Scientist: The target is an Actinomycetota protein annotated as containing a putative pyridoxamine 5'-phosphate oxidase domain.

Target sequence: MGIAPLSIPVEPHDIGQQLHDRPFSYLITVCDGRSHVVALVPEVDGAVLRFVSTGKTSRRDVEANPFVTVVWPPSETSEYSLIADGRATVNGEGLSIVVGRAVLHRPA

Starting minibinder: QSEIVALFIAFLELFQLSNDPIRERKARALAEVLRYKLSPAEKAEARAEAKRRGYTDEQIDEGLREIGIDPN

Backbone model:
């Protein structure tokens, strides 16, 4: 029996296939060496994640630093977290994120 | 300043706080990301920054262990 890999790449356009048992995400933004973490549920359209509404801090952070991370915690069916990195744009009261990289990751 | 270092500092702030369930869940989310992203070079930088902000080596080591990273 082999050991399951610690990291499994996920093509950004395939993120939605990984979400059926992951009810929410954390959106992580960073500005001036400070980070902000909020629990939100994105809409998924291929490699694009859309948060219809976020707080002001998330939008302000993105205006200053568009590189964001979204993490979905492990679920009942998977010990892997799903971690997506992308470039965000403010869109109305929320954000749109074009994902550049995604990975399933588990502790050793 | 490295973006990953900023995430580590945020983790330490949340990890050192009370039993607030919201803060605990946020700390866990950061730990998931840091376990994957924090490189050996960034580990050294993160320690330096955390020490500048007043964390002790023991607090930093406890944080690294919670993330699942060897402090040494």
């Amino acid at each position: 029996m082999g050991i399951a890999p610690l990291s499994i790449p996920v093509e950004p356009h395939d993120i939605g296939q990984q979400l059926h048992d992951r009810p929410f995400s954390y959106l992580i933004t960073v500005c001036d060496g400070r980070s902000h973490v909020v629990a939100l549920v994105p809409e998924v359209d291929g490699a694009v994640l859309r948060f219809v509404s976020t707080g002001k801090t998330s939008r302000r952070d993105v205006e200053a630093n568009p590189f964001v991370t979204v993490v979905w915690p492990p679920s009942e069916t998977s010990e892997y977290s799903l971690i997506a990195d992308g470039r965000a744009t403010v869109n109305g009261e929320g954000l749109s994120i074009v994902v550049g990289r995604a990975v399933l990751h588990r502790p050793a | 300043q490295s973006e990953i270092v900023a995430l580590f500092i945020a983790f330490l702030e949340l990890f050192q706080l009370s039993n607030d369930p919201i803060r605990e869940r946020k700390a866990r989310a950061l730990a998931e990301v840091l376990r994957y992203k924090l490189s050996p070079a960034e580990k050294a930088e993160a320690r330096a920054e955390a020490k500048r902000r007043g964390y002790t080596d023991e607090q930093i080591d406890e944080g690294l262990r919670e993330i699942g990273i060897d402090p040494n």

Colleague: All structures here, and all verdicts on whether a change helps binding, are computed rather than measured.

Scientist: The first trial is E32T, in the binder's second helix, where the glutamate rests against the target's P74 and S81. How does it fare?

Colleague: It ranks higher and becomes the working design. The threonine lies against the target's I83 instead, so its small, branched side chain may suit that hydrophobic strand residue.

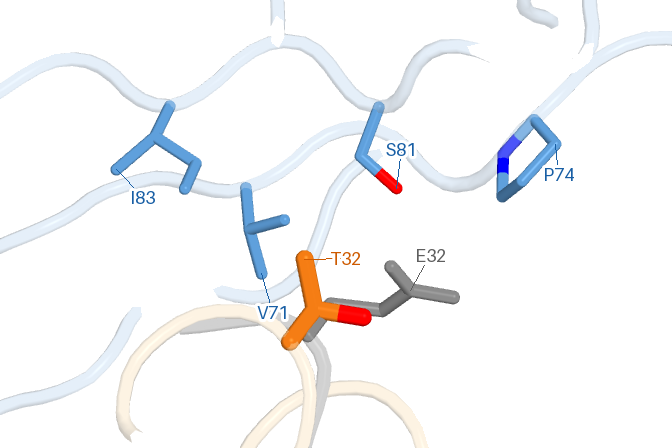
E32T with the target's V71, P74, S81 and I83, showing the old side chain in gray, the new one in orange and target residues in blue. These views use one predicted model apiece and draw its polar contacts as dashes; a bond that most other predictions lack is treated as absent in the text.

Scientist: What about Q16F? That first-helix glutamine has no consistent contact with the target.

Colleague: It underperforms badly in silico, and no reliable bound arrangement emerges. Interface contacts don't explain this, though an aromatic ring might disturb the binder's own fold.

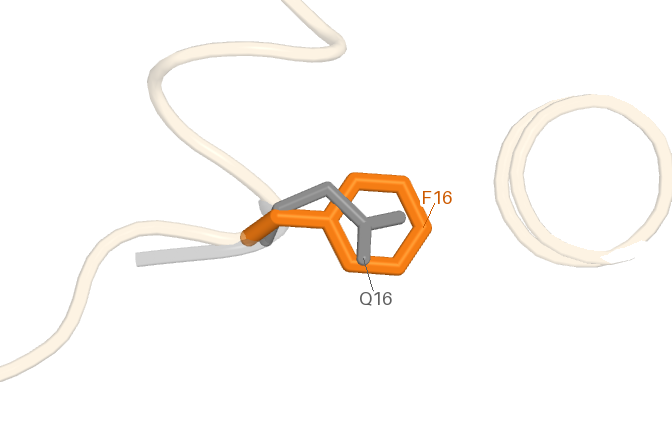
Q16F overlaid on the earlier pose, with no target residue close enough to draw.

Scientist: The binder's K26, in the second helix, touches the target's Y26 and V37 and hydrogen-bonds to the V37 backbone. What does K26Q do?

Colleague: It ranks far lower. The prediction cannot place the binder with confidence, so there are no new contacts to interpret. We keep the lysine.

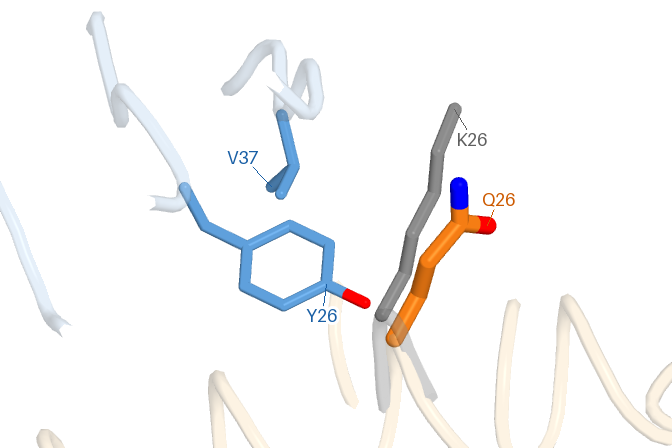
K26Q overlaid on the earlier pose, beside the target's Y26 and V37.

Scientist: And S2E, near the start of the first helix, where the serine makes no lasting target contact?

Colleague: That is computed to be favorable, and it joins the working design. The glutamate makes no lasting contact either, so any benefit is probably indirect. Negative charge often stabilizes the amino end of a helix.

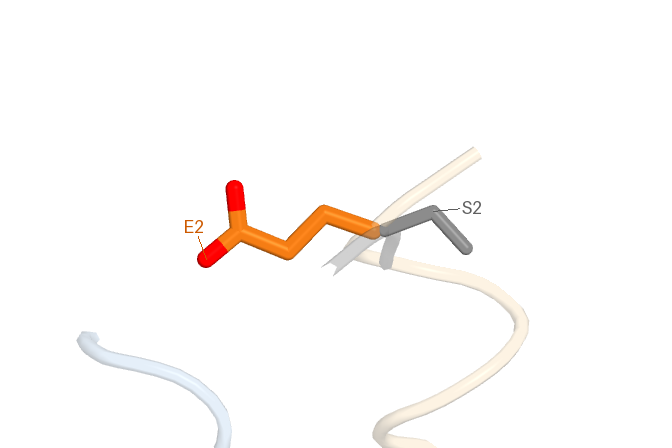
S2E, with no target residue near enough to show.

Scientist: Next is A6P+K26M. The first-helix alanine sits against the target's loop residue G33, and the lysine contacts V37 and bonds to its backbone.

Colleague: The pair is computed to be strongly unfavorable. Proline touches the target's V30 and G33, and methionine touches Y26 and V37 without the hydrogen bond. The binder shifts, and its E3 loses a hydrogen bond to the target's N65. Proline may distort the helix, but neither change can be blamed alone.

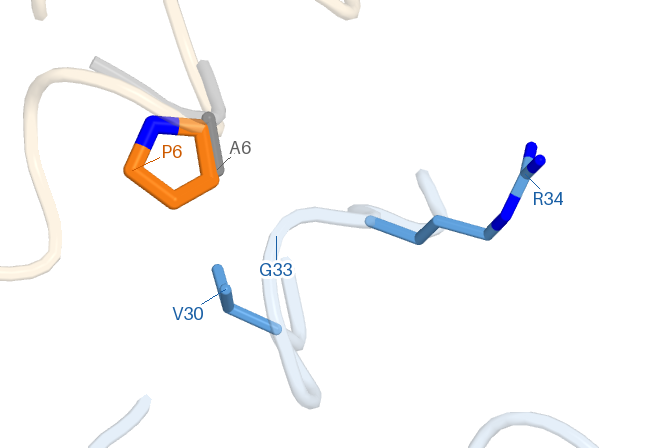
A6P, one of the two changes, with the target's V30, G33 and R34.

Scientist: How about A10N? This alanine, also in the first helix, only grazes the target's S35.

Colleague: It outperforms the working design in silico and replaces it. Asparagine nestles against S35 and hydrogen-bonds to both its side chain and its backbone, while the binder's T32 gains contact with the target's V71. The likely advantage is that a short amide can satisfy polar groups on this strand, which a methyl group cannot.

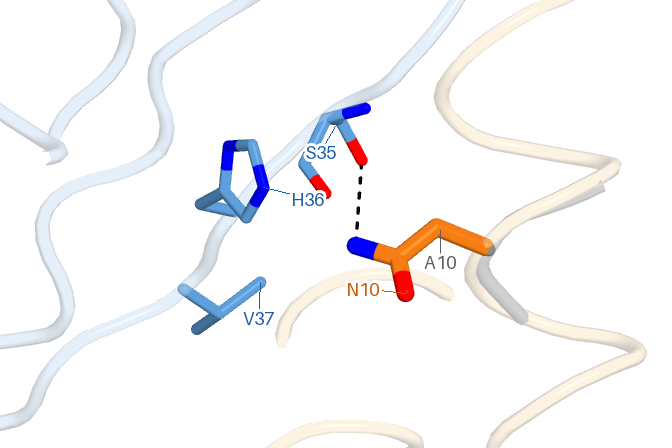
A10N beside the target's S35, H36 and V37.

Scientist: What happens with K26H, at the lysine that bonds to the target's V37 backbone?

Colleague: It ranks far lower. Histidine lies against the target's Y26 and V37 but makes no hydrogen bond. Its ring may fit poorly, though the contacts alone don't establish the cause.

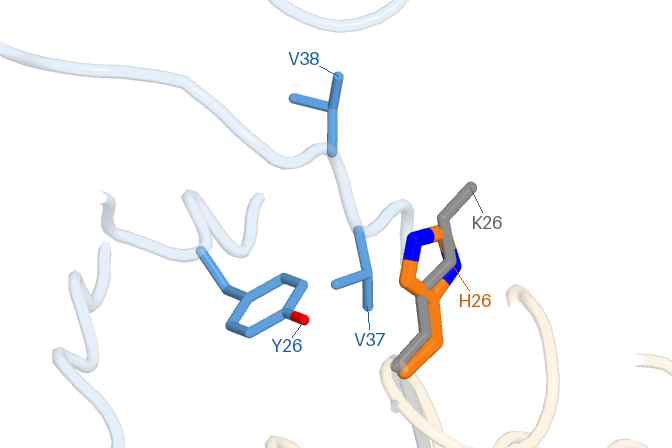
K26H with the target's Y26, V37 and V38.

Scientist: And R25V next door, where the arginine just brushes the target's Y26?

Colleague: That is computed to be very unfavorable. Valine makes fuller contact with Y26, but the binder's T32 loses the target's V71. Perhaps this peripheral position prefers a polar residue, and valine is also a poorer helix former.

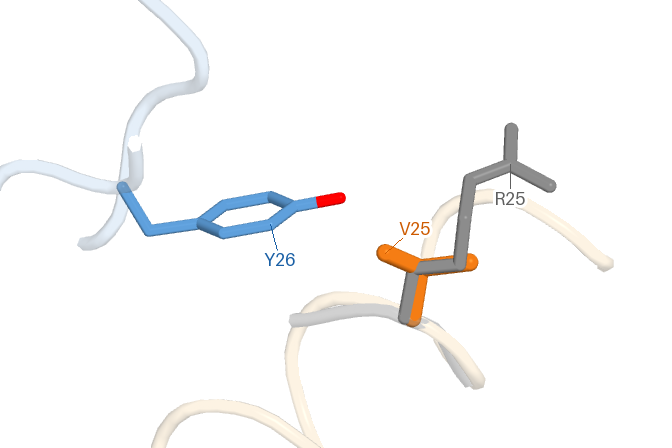
R25V next to the target's Y26.

Scientist: The binder's L30, in the second helix, sits against the target's I28 and V37. What does L30F give?

Colleague: A much lower rank. Phenylalanine keeps both contacts and reaches S35, while the binder's A6 loses touch with the target's R34. The ring is probably too bulky for this hydrophobic patch and nudges the first helix.

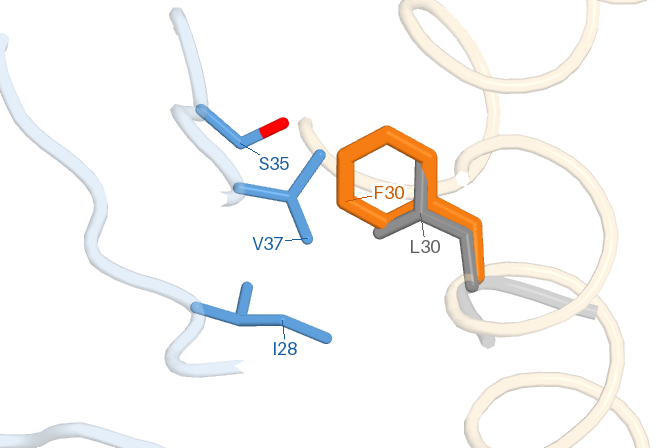
L30F among the target's I28, S35 and V37.

Scientist: What about R25F, again replacing the arginine that skims the target's Y26?

Colleague: It underperforms in silico, though less severely than valine. The ring settles against Y26. Both hydrophobic replacements add contact and still rank lower, which suggests arginine's charge or helix preference is worth more here.

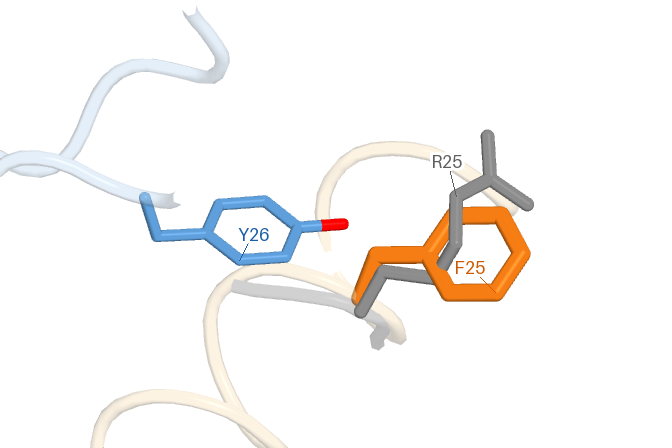
R25F alongside the target's Y26.

Scientist: Then T32D+Y36L, both in the second helix. The threonine touches the target's V71 and I83, and the tyrosine touches S7, I83, V103 and H105.

Colleague: Together they rank higher, and both are carried forward. Aspartate rests on the target's S81 and hydrogen-bonds to it. Leucine gives up S7 but keeps I83, V103 and H105. The binder's A29 gains the target's V71, V33 gains I83, and K37 is no longer near the like-charged R101. The helix may sit better on the strands, but the credit can't be divided between the changes.

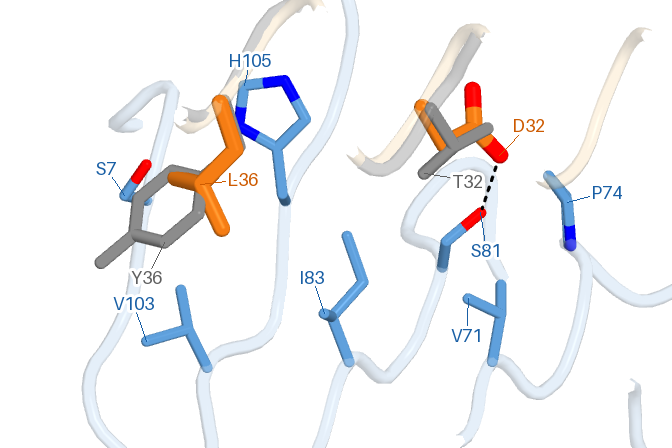
T32D+Y36L with the target's S7, V71, P74, S81, I83, V103 and H105.

Scientist: In the first helix, the binder's L7 leans on the target's I28. How does L7H compare?

Colleague: It ranks about level, so leucine stays. Histidine trades I28 for contact and a hydrogen bond with the target's S35, and the binder's V33 loses the target's I83. The gains and losses may cancel.

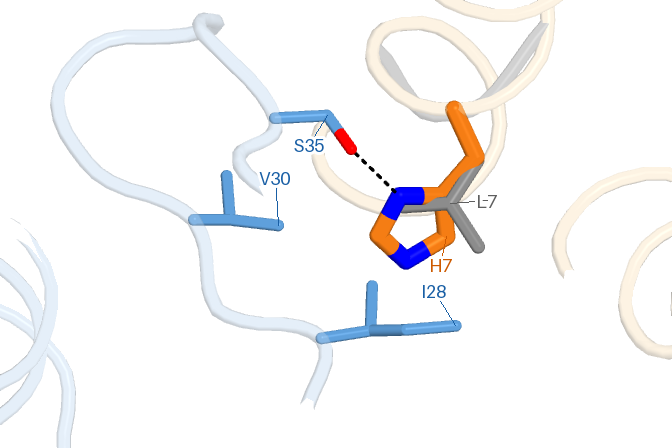
L7H near the target's I28, V30 and S35.

Scientist: And K26E? The lysine still contacts the target's Y26 and V37 and bonds to the V37 backbone.

Colleague: It is computed to be roughly neutral and isn't adopted. Glutamate touches both residues without the hydrogen bond. So neither that bond nor the positive charge appears essential, at least in this working design. The contacts don't explain why glutamate is tolerated when glutamine and histidine, in earlier designs, are not.

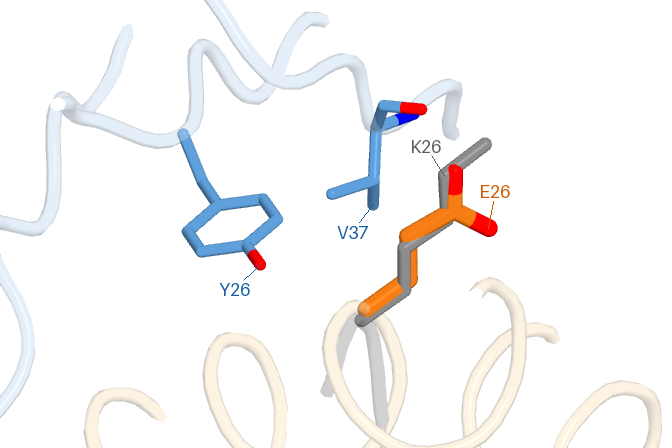
K26E beside the target's Y26 and V37.

Scientist: The binder's R35, in the second helix, lies along the target's H105 and P107. What comes of R35Y?

Colleague: It underperforms heavily in silico. The binder adopts a different pose, in which tyrosine has no consistent target contact. A rigid ring may be unable to follow that surface as a flexible side chain does.

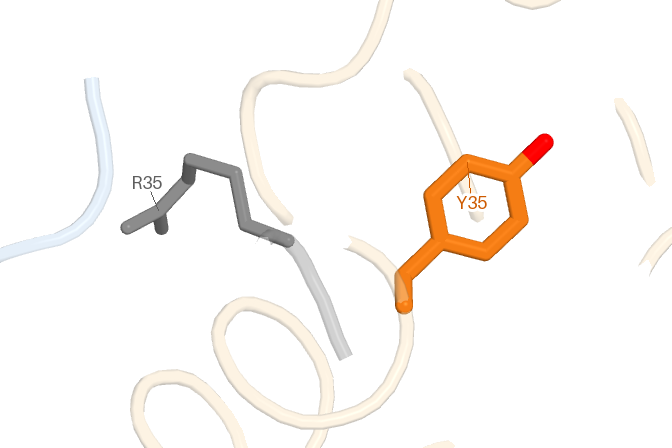
R35Y with the old binder overlaid on the new pose and no target residue close enough to draw.

Scientist: How about L7I, swapping the leucine on the target's I28 for its isomer?

Colleague: The rank is essentially unchanged, and we keep leucine. Isoleucine holds I28 and adds the target's V30, but the binder's D32 loses its packing against S81, and V33 loses I83. This looks like another even trade.

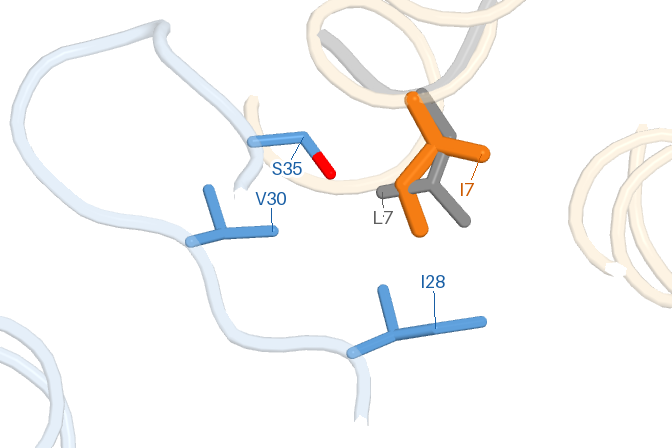
L7I with the target's I28, V30 and S35.

Scientist: Now V33A+R35Q, in the second helix. The valine touches the target's I83, and the arginine touches H105 and P107.

Colleague: That combination is computed to be highly unfavorable. The binder shifts, leaving alanine against the target's F24 and glutamine without a stable partner. Shrinking the valine may remove a hydrophobic anchor, though this trial can't separate the two changes.

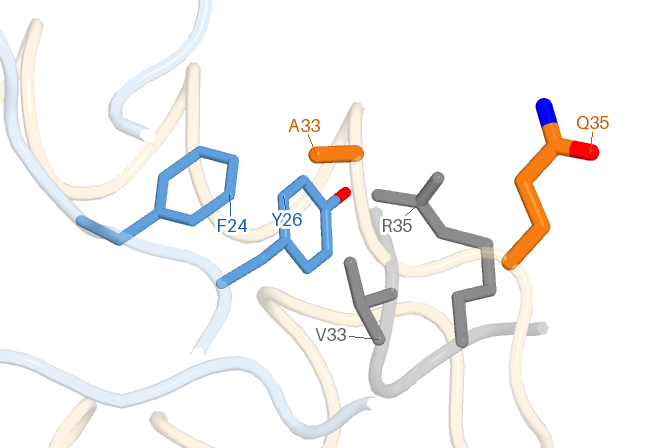
V33A+R35Q with the old binder overlaid on the new pose, near the target's F24 and Y26.

Scientist: What does N10W do, where the asparagine hydrogen-bonds to the side chain and backbone of the target's S35?

Colleague: It ranks far lower, with no dependable placement of the binder. Tryptophan is probably too large for the site and unable to reproduce the amide's bonding.

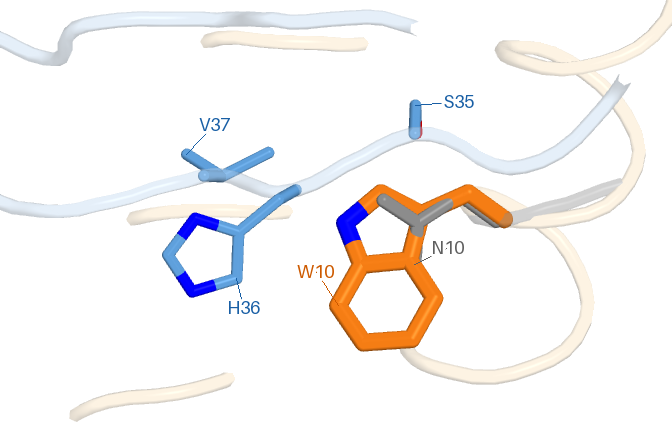
N10W overlaid on the earlier pose, with the target's S35, H36 and V37.

Scientist: And L7Y+R35Q? The leucine contacts the target's I28, and the arginine contacts H105 and P107.

Colleague: The pair performs about equally in silico, so the working design stands. Tyrosine touches the target's I28, V30 and T69 and hydrogen-bonds to T69. Glutamine keeps P107 and hydrogen-bonds to H105. The binder's A6 trades the target's R34 for V30, and V33 gains T69. Since R35Q is tolerated here, V33A becomes the likelier culprit earlier, although tyrosine could be masking a cost.

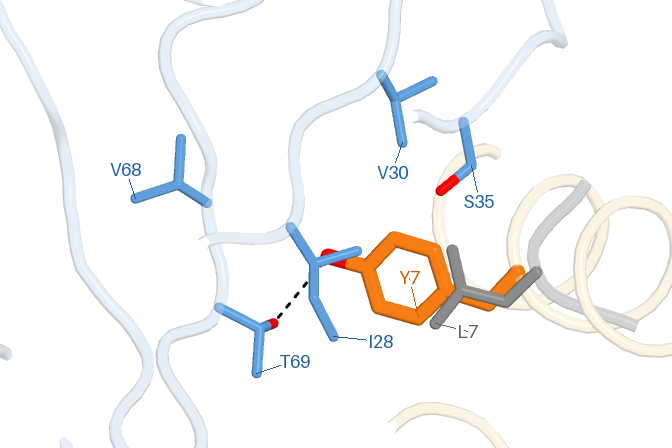
L7Y, one of the two changes, with the target's I28, V30, S35, V68 and T69.

Scientist: Which design is best overall?

Colleague: The one carrying S2E+A10N+E32D+Y36L relative to the start. It ranks far higher than the starting binder, and its interface is predicted with confidence.

Final sequence: QEEIVALFINFLELFQLSNDPIRERKARALADVLRLKLSPAEKAEARAEAKRRGYTDEQIDEGLREIGIDPN

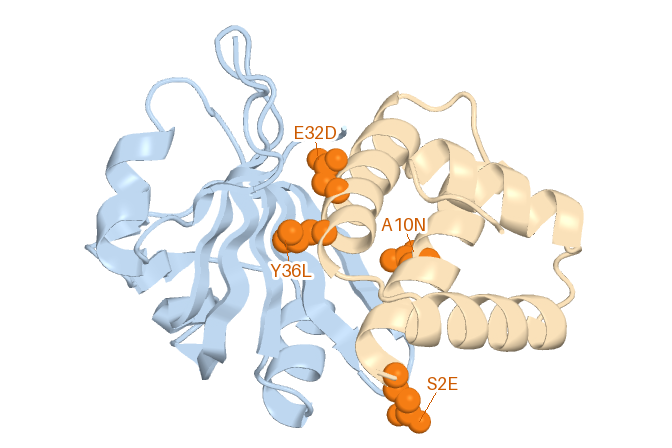
The final complex, with the target pale blue, the binder pale orange and side chains that differ from the start as orange spheres.

Scientist: So what does this target want from a binder?

Colleague: The predictions favor compact hydrophobic side chains laid across its strands. The binder's A29 covers the target's Y26 and V71, L30 covers I28 and V37, V33 covers I83, and L36 covers I83, V103 and H105. The binder's position 7, by the target's I28, is more permissive.

Around that core, they favor well-placed polar groups: a short amide at binder position 10 for the target's S35, and, together with L36, aspartate at 32 for S81. The binder's E3 bonds to N65 and its K37 forms a salt bridge with D85, though neither is changed in any trial. Long, polar side chains suit binder positions 25, 26 and 35, with lysine or glutamate preferred at 26, and glutamate at 2 seems to help indirectly.

They disfavor aromatic replacements at binder positions 10, 16, 26, 30 and 35, glutamine at 26 and hydrophobic residues at 25. Proline at 6, methionine at 26 and alanine at 33 are suspect, but appear only in pairs. Added contact alone does not ensure better predicted binding.